Student: A single arginine stands on a loop of this site, among mostly helical residues. The target is a putative pre-16S rRNA nuclease from Eubacteriales, and the binder is a nanobody.

Target: MKIMSVDYGDARTGIAFCDKNEILATAFATINESYQPKLIEKIKEIISSQNPEMIVIGLPRNMDGSYGFRCEKCKQLGEELKKEIDIPVEYEDERLTTVIAHDILSNNNVKGKKRKANVDAVSAVVILQSFIDKRKSN

Starting nanobody: QVQLVESGGGLVQAGGSLRLSCAASGSLENILYMGWYRQAPGKQRELVAAIFRGGLTIYADSVKGRFTLSRDNAKNTVYLQMNSLKPEDTAVYYCNVAAERRYWGQGTQVTVSS

Here is the predicted structure of the unmutated complex.
Amino acid sequence: MKIMSVDYGDARTGIAFCDKNEILATAFATINESYQPKLIEKIKEIISSQNPEMIVIGLPRNMDGSYGFRCEKCKQLGEELKKEIDIPVEYEDERLTTVIAHDILSNNNVKGKKRKANVDAVSAVVILQSFIDKRKSN
Amino acid sequence: QVQLVESGGGLVQAGGSLRLSCAASGSLENILYMGWYRQAPGKQRELVAAIFRGGLTIYADSVKGRFTLSRDNAKNTVYLQMNSLKPEDTAVYYCNVAAERRYWGQGTQVTVSS
């Protein structure tokens, strides 16, 4: 399947895609939008132009592995998106991917300057790669 | 459980090269990614490079273009080719495997002299 991943953030949301063979996830875009209804409209525009067959939304964990406030906001986004599109929306638990995504962001630019890592959509790529790799194991 | 065997560290002059290897054994069916972290004296451990089962490879910005991570799928072994080494690359390098949990090697010292 051509699958689109969404890493929802308060100010920036990362988007990644894989091809129909589900081999490699690649960064597509970062959406700069803090207002959820407008974010949903921008996500719908990408869906219309890129024609994914499935949406995957990451469910982040705190560094201690627990679910938190950000997980609830990601679920809310996903449930609102389901009302407006006709392709499947799935959730990816980020237990291990949250750790490596955080490590990437900490190394590269998260300390007070957020330019490059946010543009690269790193978390969305990691989420999608984890999801498609799991599908091939089973 | 997963067991990791690291090799290839040592002392090298600045501008030189080293190749690290990490062989994984045990229950390997659910490996998500394999890679390398490093820890310099007085610093926190940081990601160097990781490779996902599907082939996605991620590098820290500080090593991008100088280090190359590769995997031998038949042997469940990853290699870190480190070129153009700098004194700032001096650290203990730890192999890391993520499966049902994160597994770590014992660490191998890399020392880059000026």

Tutor: The structures and binding outcomes are computational estimates, and none has been measured. Numbering runs sequentially along each chain, without an antibody scheme, and every replacement is in the nanobody.

Student: The start has no reliable pose, so Phe52 in CDR2 has no known partners. Is p.Phe52Met going to bind worse?

Tutor: Yes, worse, by prediction. The pose stays uncertain, so contacts cannot explain why. We keep the start.

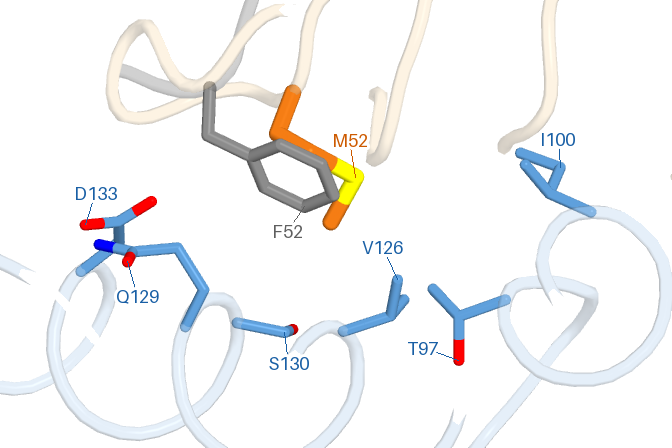
p.Phe52Met near target Ile100, Val126 and Gln129, with the old side chain gray, the new one orange and target residues blue. Each close-up shows one of several predicted models, with close polar atoms joined by dashes; the text follows the consensus of the predictions, so the two can differ.

Student: Ile58 in CDR2 also lacks known partners. How would binding shift with p.Ile58Phe?

Tutor: It is predicted to strengthen greatly, making this the best design so far. A credible pose appears, with Phe58 against target Ile104 and Val126. The broad ring probably covers these hydrophobic helix residues better.

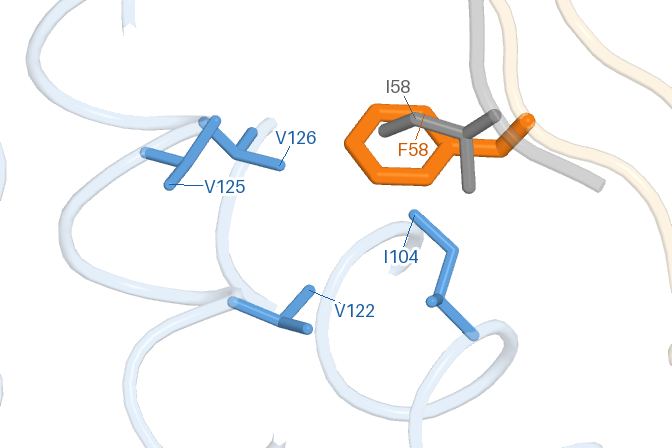
p.Ile58Phe near target Ile104 and Val126.

Student: Leu56 in CDR2 rests on target Leu24, Val125 and Gln129. Would p.Leu56Phe bind better or worse than the best design so far?

Tutor: Far worse, in the model, and the pose becomes unreliable. The ring may be too bulky for this spot, so Leu56 stays.

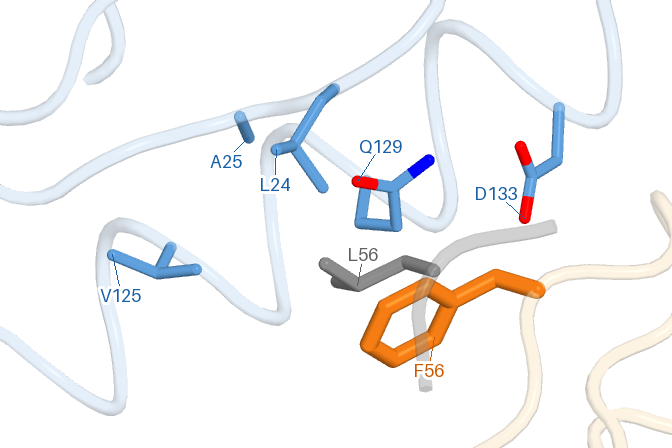
p.Leu56Phe near target Leu24, Val125 and Gln129.

Student: Asn30 in CDR1 and Ala98 in CDR3 make no lasting contact. Does p.Asn30Trp + p.Ala98Val tend to improve or spoil binding?

Tutor: It improves predicted binding, and both carry forward. Trp30 lies against target Asp133, Lys134 and Ser137, hydrogen bonding to that serine. Val98 meets target Leu96 and Ile100, while Phe58 loses target Val126. Both larger side chains plausibly bury more surface, but their shares are inseparable.

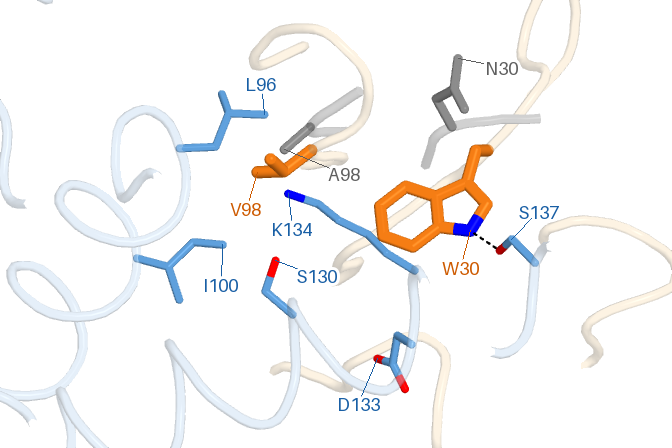
p.Asn30Trp + p.Ala98Val near target Leu96, Ile100, Asp133, Lys134 and Ser137.

Student: Val98 touches target Leu96 and Ile100, and Glu100 in CDR3 makes a backbone hydrogen bond with target Arg95. Is p.Val98Ile + p.Glu100Asp going to bind worse?

Tutor: No, the prediction is better, and this becomes the best design so far. The partners are unchanged, so they don't explain the gain. Isoleucine's extra carbon may fill space, or the shorter acid may suit the loop.

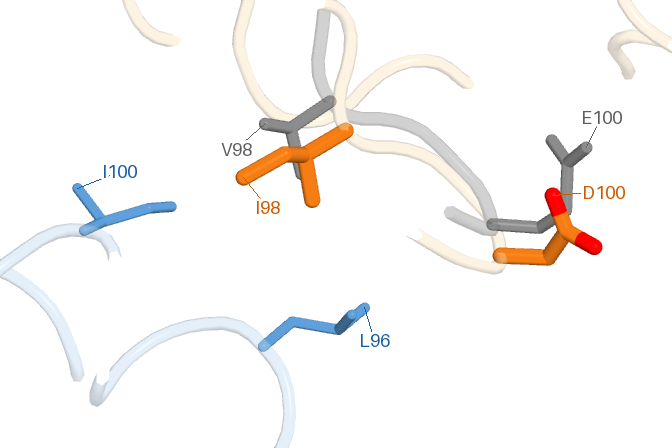
p.Val98Ile + p.Glu100Asp near target Leu96 and Ile100.

Student: Trp30 covers target Asp133, Lys134 and Ser137, and Tyr33 in CDR1 leans on target Ile100. How would binding shift with p.Trp30Phe + p.Tyr33Met?

Tutor: It is expected to weaken sharply, so neither stays. Both keep their neighbors, and Phe58 regains target Val126, but phenylalanine cannot hydrogen bond to target Ser137. That loss could matter, as could losing the tyrosine ring.

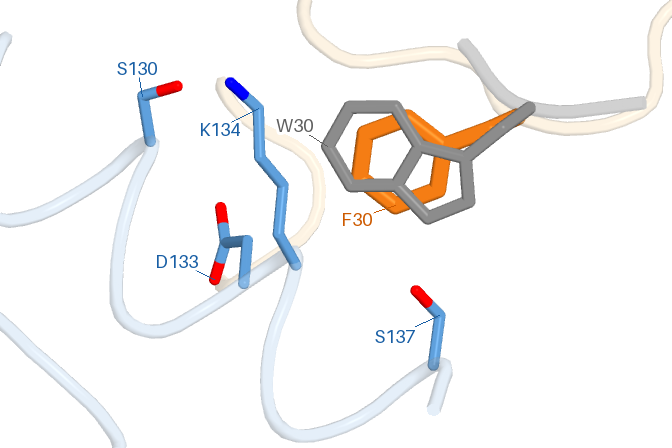
p.Trp30Phe near target Asp133, Lys134 and Ser137.

Student: With Trp30 on that same patch and Arg101 in CDR3 grazing target Leu96, would p.Trp30His + p.Arg101Glu bind better or worse?

Tutor: Worse than the best design so far, as modelled, and both are dropped. Glu101 forms a salt bridge with target Arg95, but His30 holds no stable contact. Perhaps the lost tryptophan surface outweighs the new charge pair.

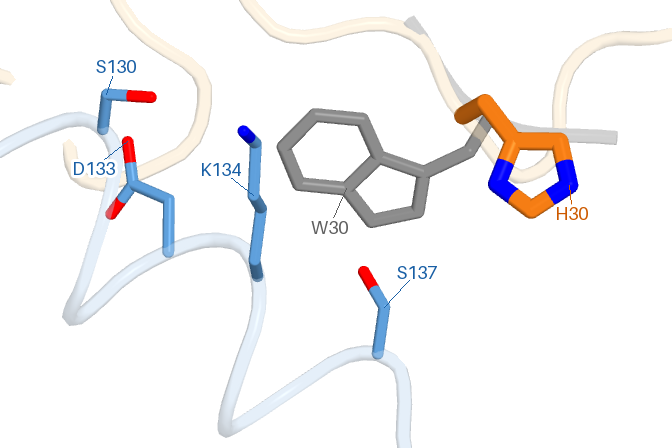
p.Trp30His near target Asp133, Lys134 and Ser137.

Student: Leu32 in CDR1 sits against target Ser130, and Phe58 against target Ile104. Does p.Leu32Phe + p.Phe58Leu improve or spoil binding?

Tutor: It badly spoils predicted binding, leaving no trustworthy pose, and is discarded. Phe32 may crowd the helix, or Leu58 may cover too little.

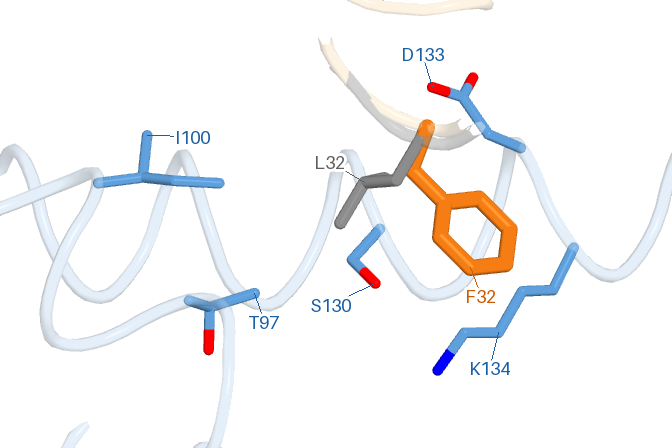
p.Leu32Phe, laid onto the earlier design's pose, near target Thr97, Ile100 and Ser130.

Student: Leu32 meets target Ser130, and Ile98 meets target Leu96 and Ile100. Is p.Leu32Asp + p.Ile98Leu going to bind worse?

Tutor: Yes, far worse in the computation, with no dependable pose, so both revert. Burying an acid could be costly, and leucine branches differently from isoleucine; either might be responsible.

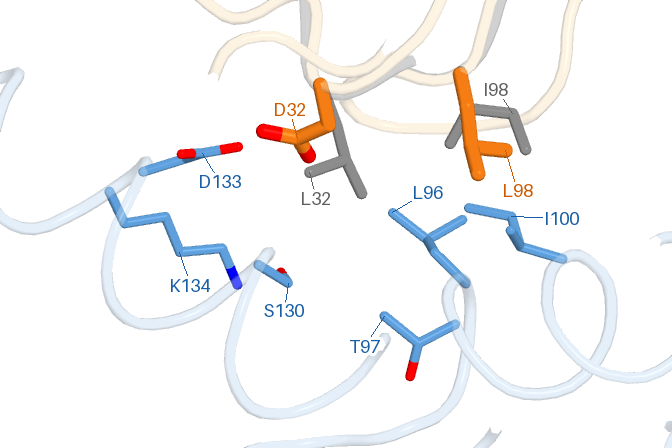
p.Leu32Asp + p.Ile98Leu, laid onto the earlier design's pose, near target Leu96, Ile100 and Ser130.

Student: Ala99 in CDR3 only brushes target Leu96. How would binding shift with p.Ala99Leu?

Tutor: The model expects it to weaken, so alanine stays. Leu99 still only brushes that residue. The added bulk gains no partner, though the contacts don't explain the decline.

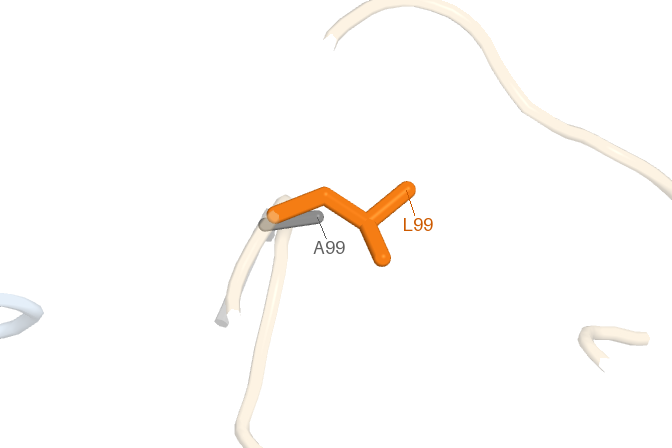
p.Ala99Leu, with no target residue close enough to draw.

Student: Phe58 contacts target Ile104, and Ile98 contacts target Leu96 and Ile100. Would p.Phe58Leu + p.Ile98Thr bind better or worse?

Tutor: Far worse than the best design so far, by prediction, and neither is kept. No clear pose remains. Both shrink hydrophobic side chains, and threonine brings a hydroxyl to a greasy patch, which probably weakens packing.

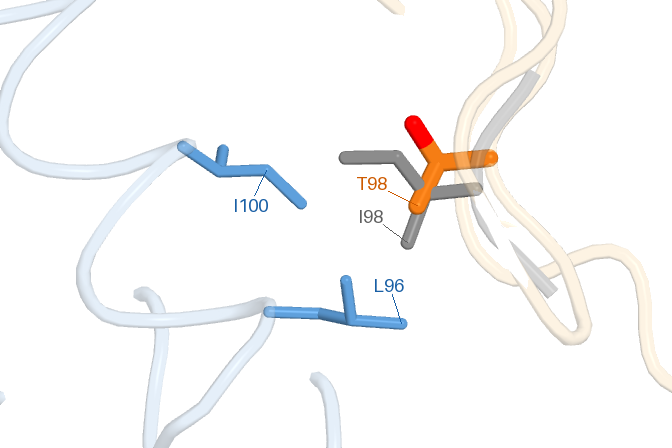
p.Ile98Thr near target Leu96 and Ile100.

Student: Phe52 now spans target Ile100, Val126 and Gln129, while Gly55 in CDR2 skims target Leu24. Does p.Phe52Ile + p.Gly55Asn improve or spoil binding?

Tutor: It spoils modelled binding severely and leaves the pose uncertain, so both are dropped. Methionine also fared worse at 52, suggesting the ring matters, although losing glycine's flexibility could contribute.

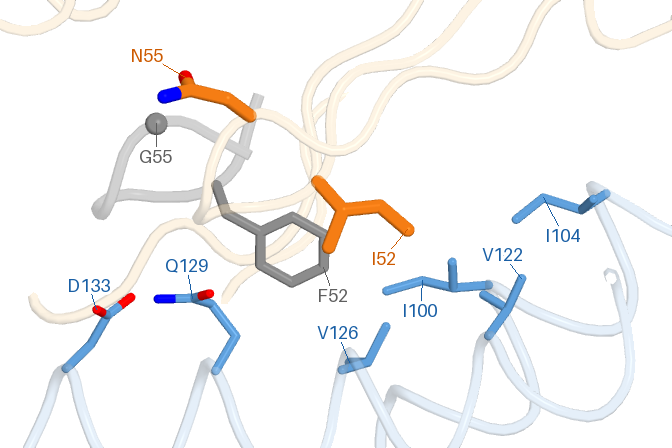
p.Phe52Ile + p.Gly55Asn near target Ile100, Val126 and Gln129.

Student: Asp100 has that backbone hydrogen bond with target Arg95. Is p.Asp100Asn going to bind worse?

Tutor: Yes, it is predicted to, and aspartate stays. Asn100 keeps the bond, so contacts alone give no reason. The two are similar in shape, which suggests negative charge helps near the arginine.

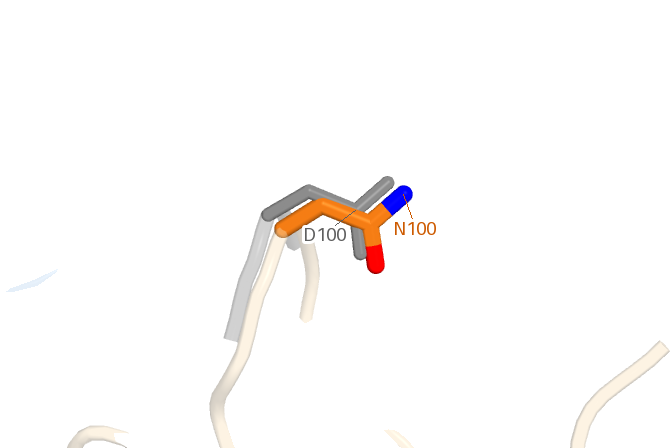
p.Asp100Asn, with no target residue close enough to draw.

Student: With Leu32 on target Ser130 and Asp100 bonded to target Arg95, how would binding shift with p.Leu32Ile + p.Asp100Ser?

Tutor: It would likely weaken greatly, the model says, so neither carries forward. Ile32 touches target Leu96 instead of Ser130, and Ser100 keeps the backbone bond. Shifted packing, lost charge or both could account for it.

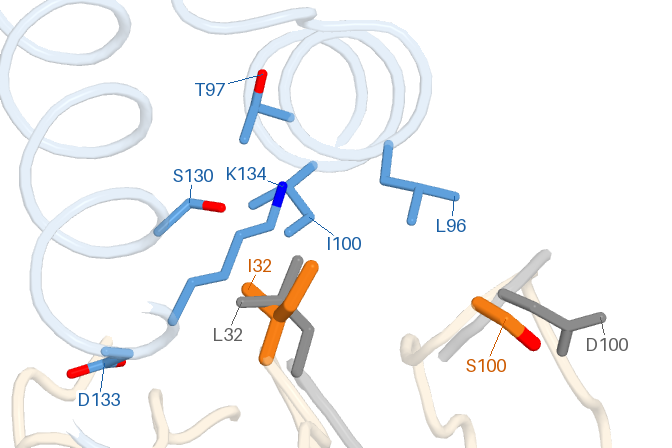
p.Leu32Ile + p.Asp100Ser near target Leu96 and Ser130.

Student: Leu32 rests on target Ser130, and the backbone of Gly54 in CDR2 hydrogen bonds to target Asp133. Would p.Leu32Trp + p.Gly54His bind better or worse?

Tutor: Far worse than the best design so far, as computed, with no convincing pose, and both are rejected. Tryptophan may not fit, or histidine may distort the loop.

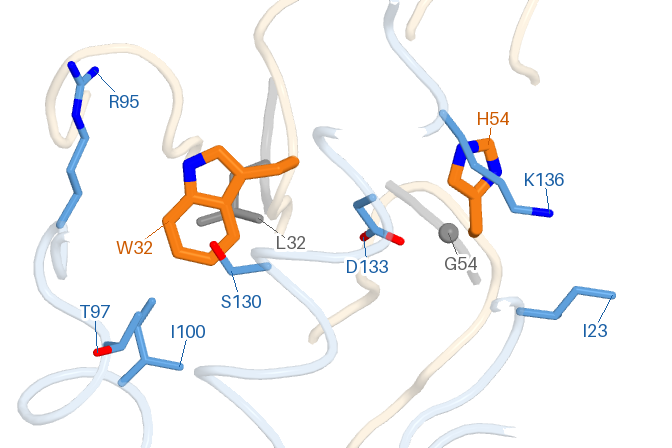
p.Leu32Trp + p.Gly54His, laid onto the earlier design's pose, near target Ser130 and Asp133.

Student: Which design comes out best overall?

Tutor: The one from round five, carrying p.Asn30Trp + p.Ile58Phe + p.Ala98Ile + p.Glu100Asp. It has a confident modelled interface and is predicted to bind far better than the start.

Final nanobody: QVQLVESGGGLVQAGGSLRLSCAASGSLEWILYMGWYRQAPGKQRELVAAIFRGGLTFYADSVKGRFTLSRDNAKNTVYLQMNSLKPEDTAVYYCNVIADRRYWGQGTQVTVSS

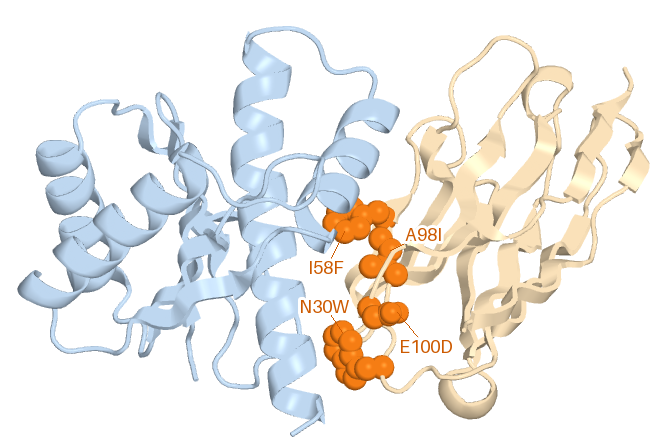
The final complex, with the target pale blue, the binder pale orange and side chains that differ from the start as orange spheres.

Student: What does this target want from a binder?

Tutor: The predictions favor hydrophobic cover for its helices: Phe58 on target Ile104, Phe52 across target Ile100 and Val126, Tyr33 on target Ile100, and Ile98 on target Leu96 and Ile100. They favor medium-sized leucines at binder positions 32 and 56, a large hydrogen-bonding ring at 30 reaching target Ser137, and an acid at 100 near target Arg95.

The model also pairs binder Tyr37 and Arg102 with target Asp103, Leu47 with target Ile104 and Asn107, and Arg53 with target Asp133, though no round varies these.

The predictions discourage extra bulk at binder positions 56 and 99, losing the ring at 52 or 58, and neutralizing 100. Shrinking Trp30, making 98 polar, or replacing Leu32, Tyr33, Gly54 or Gly55 also looks risky, but that evidence comes only from paired replacements.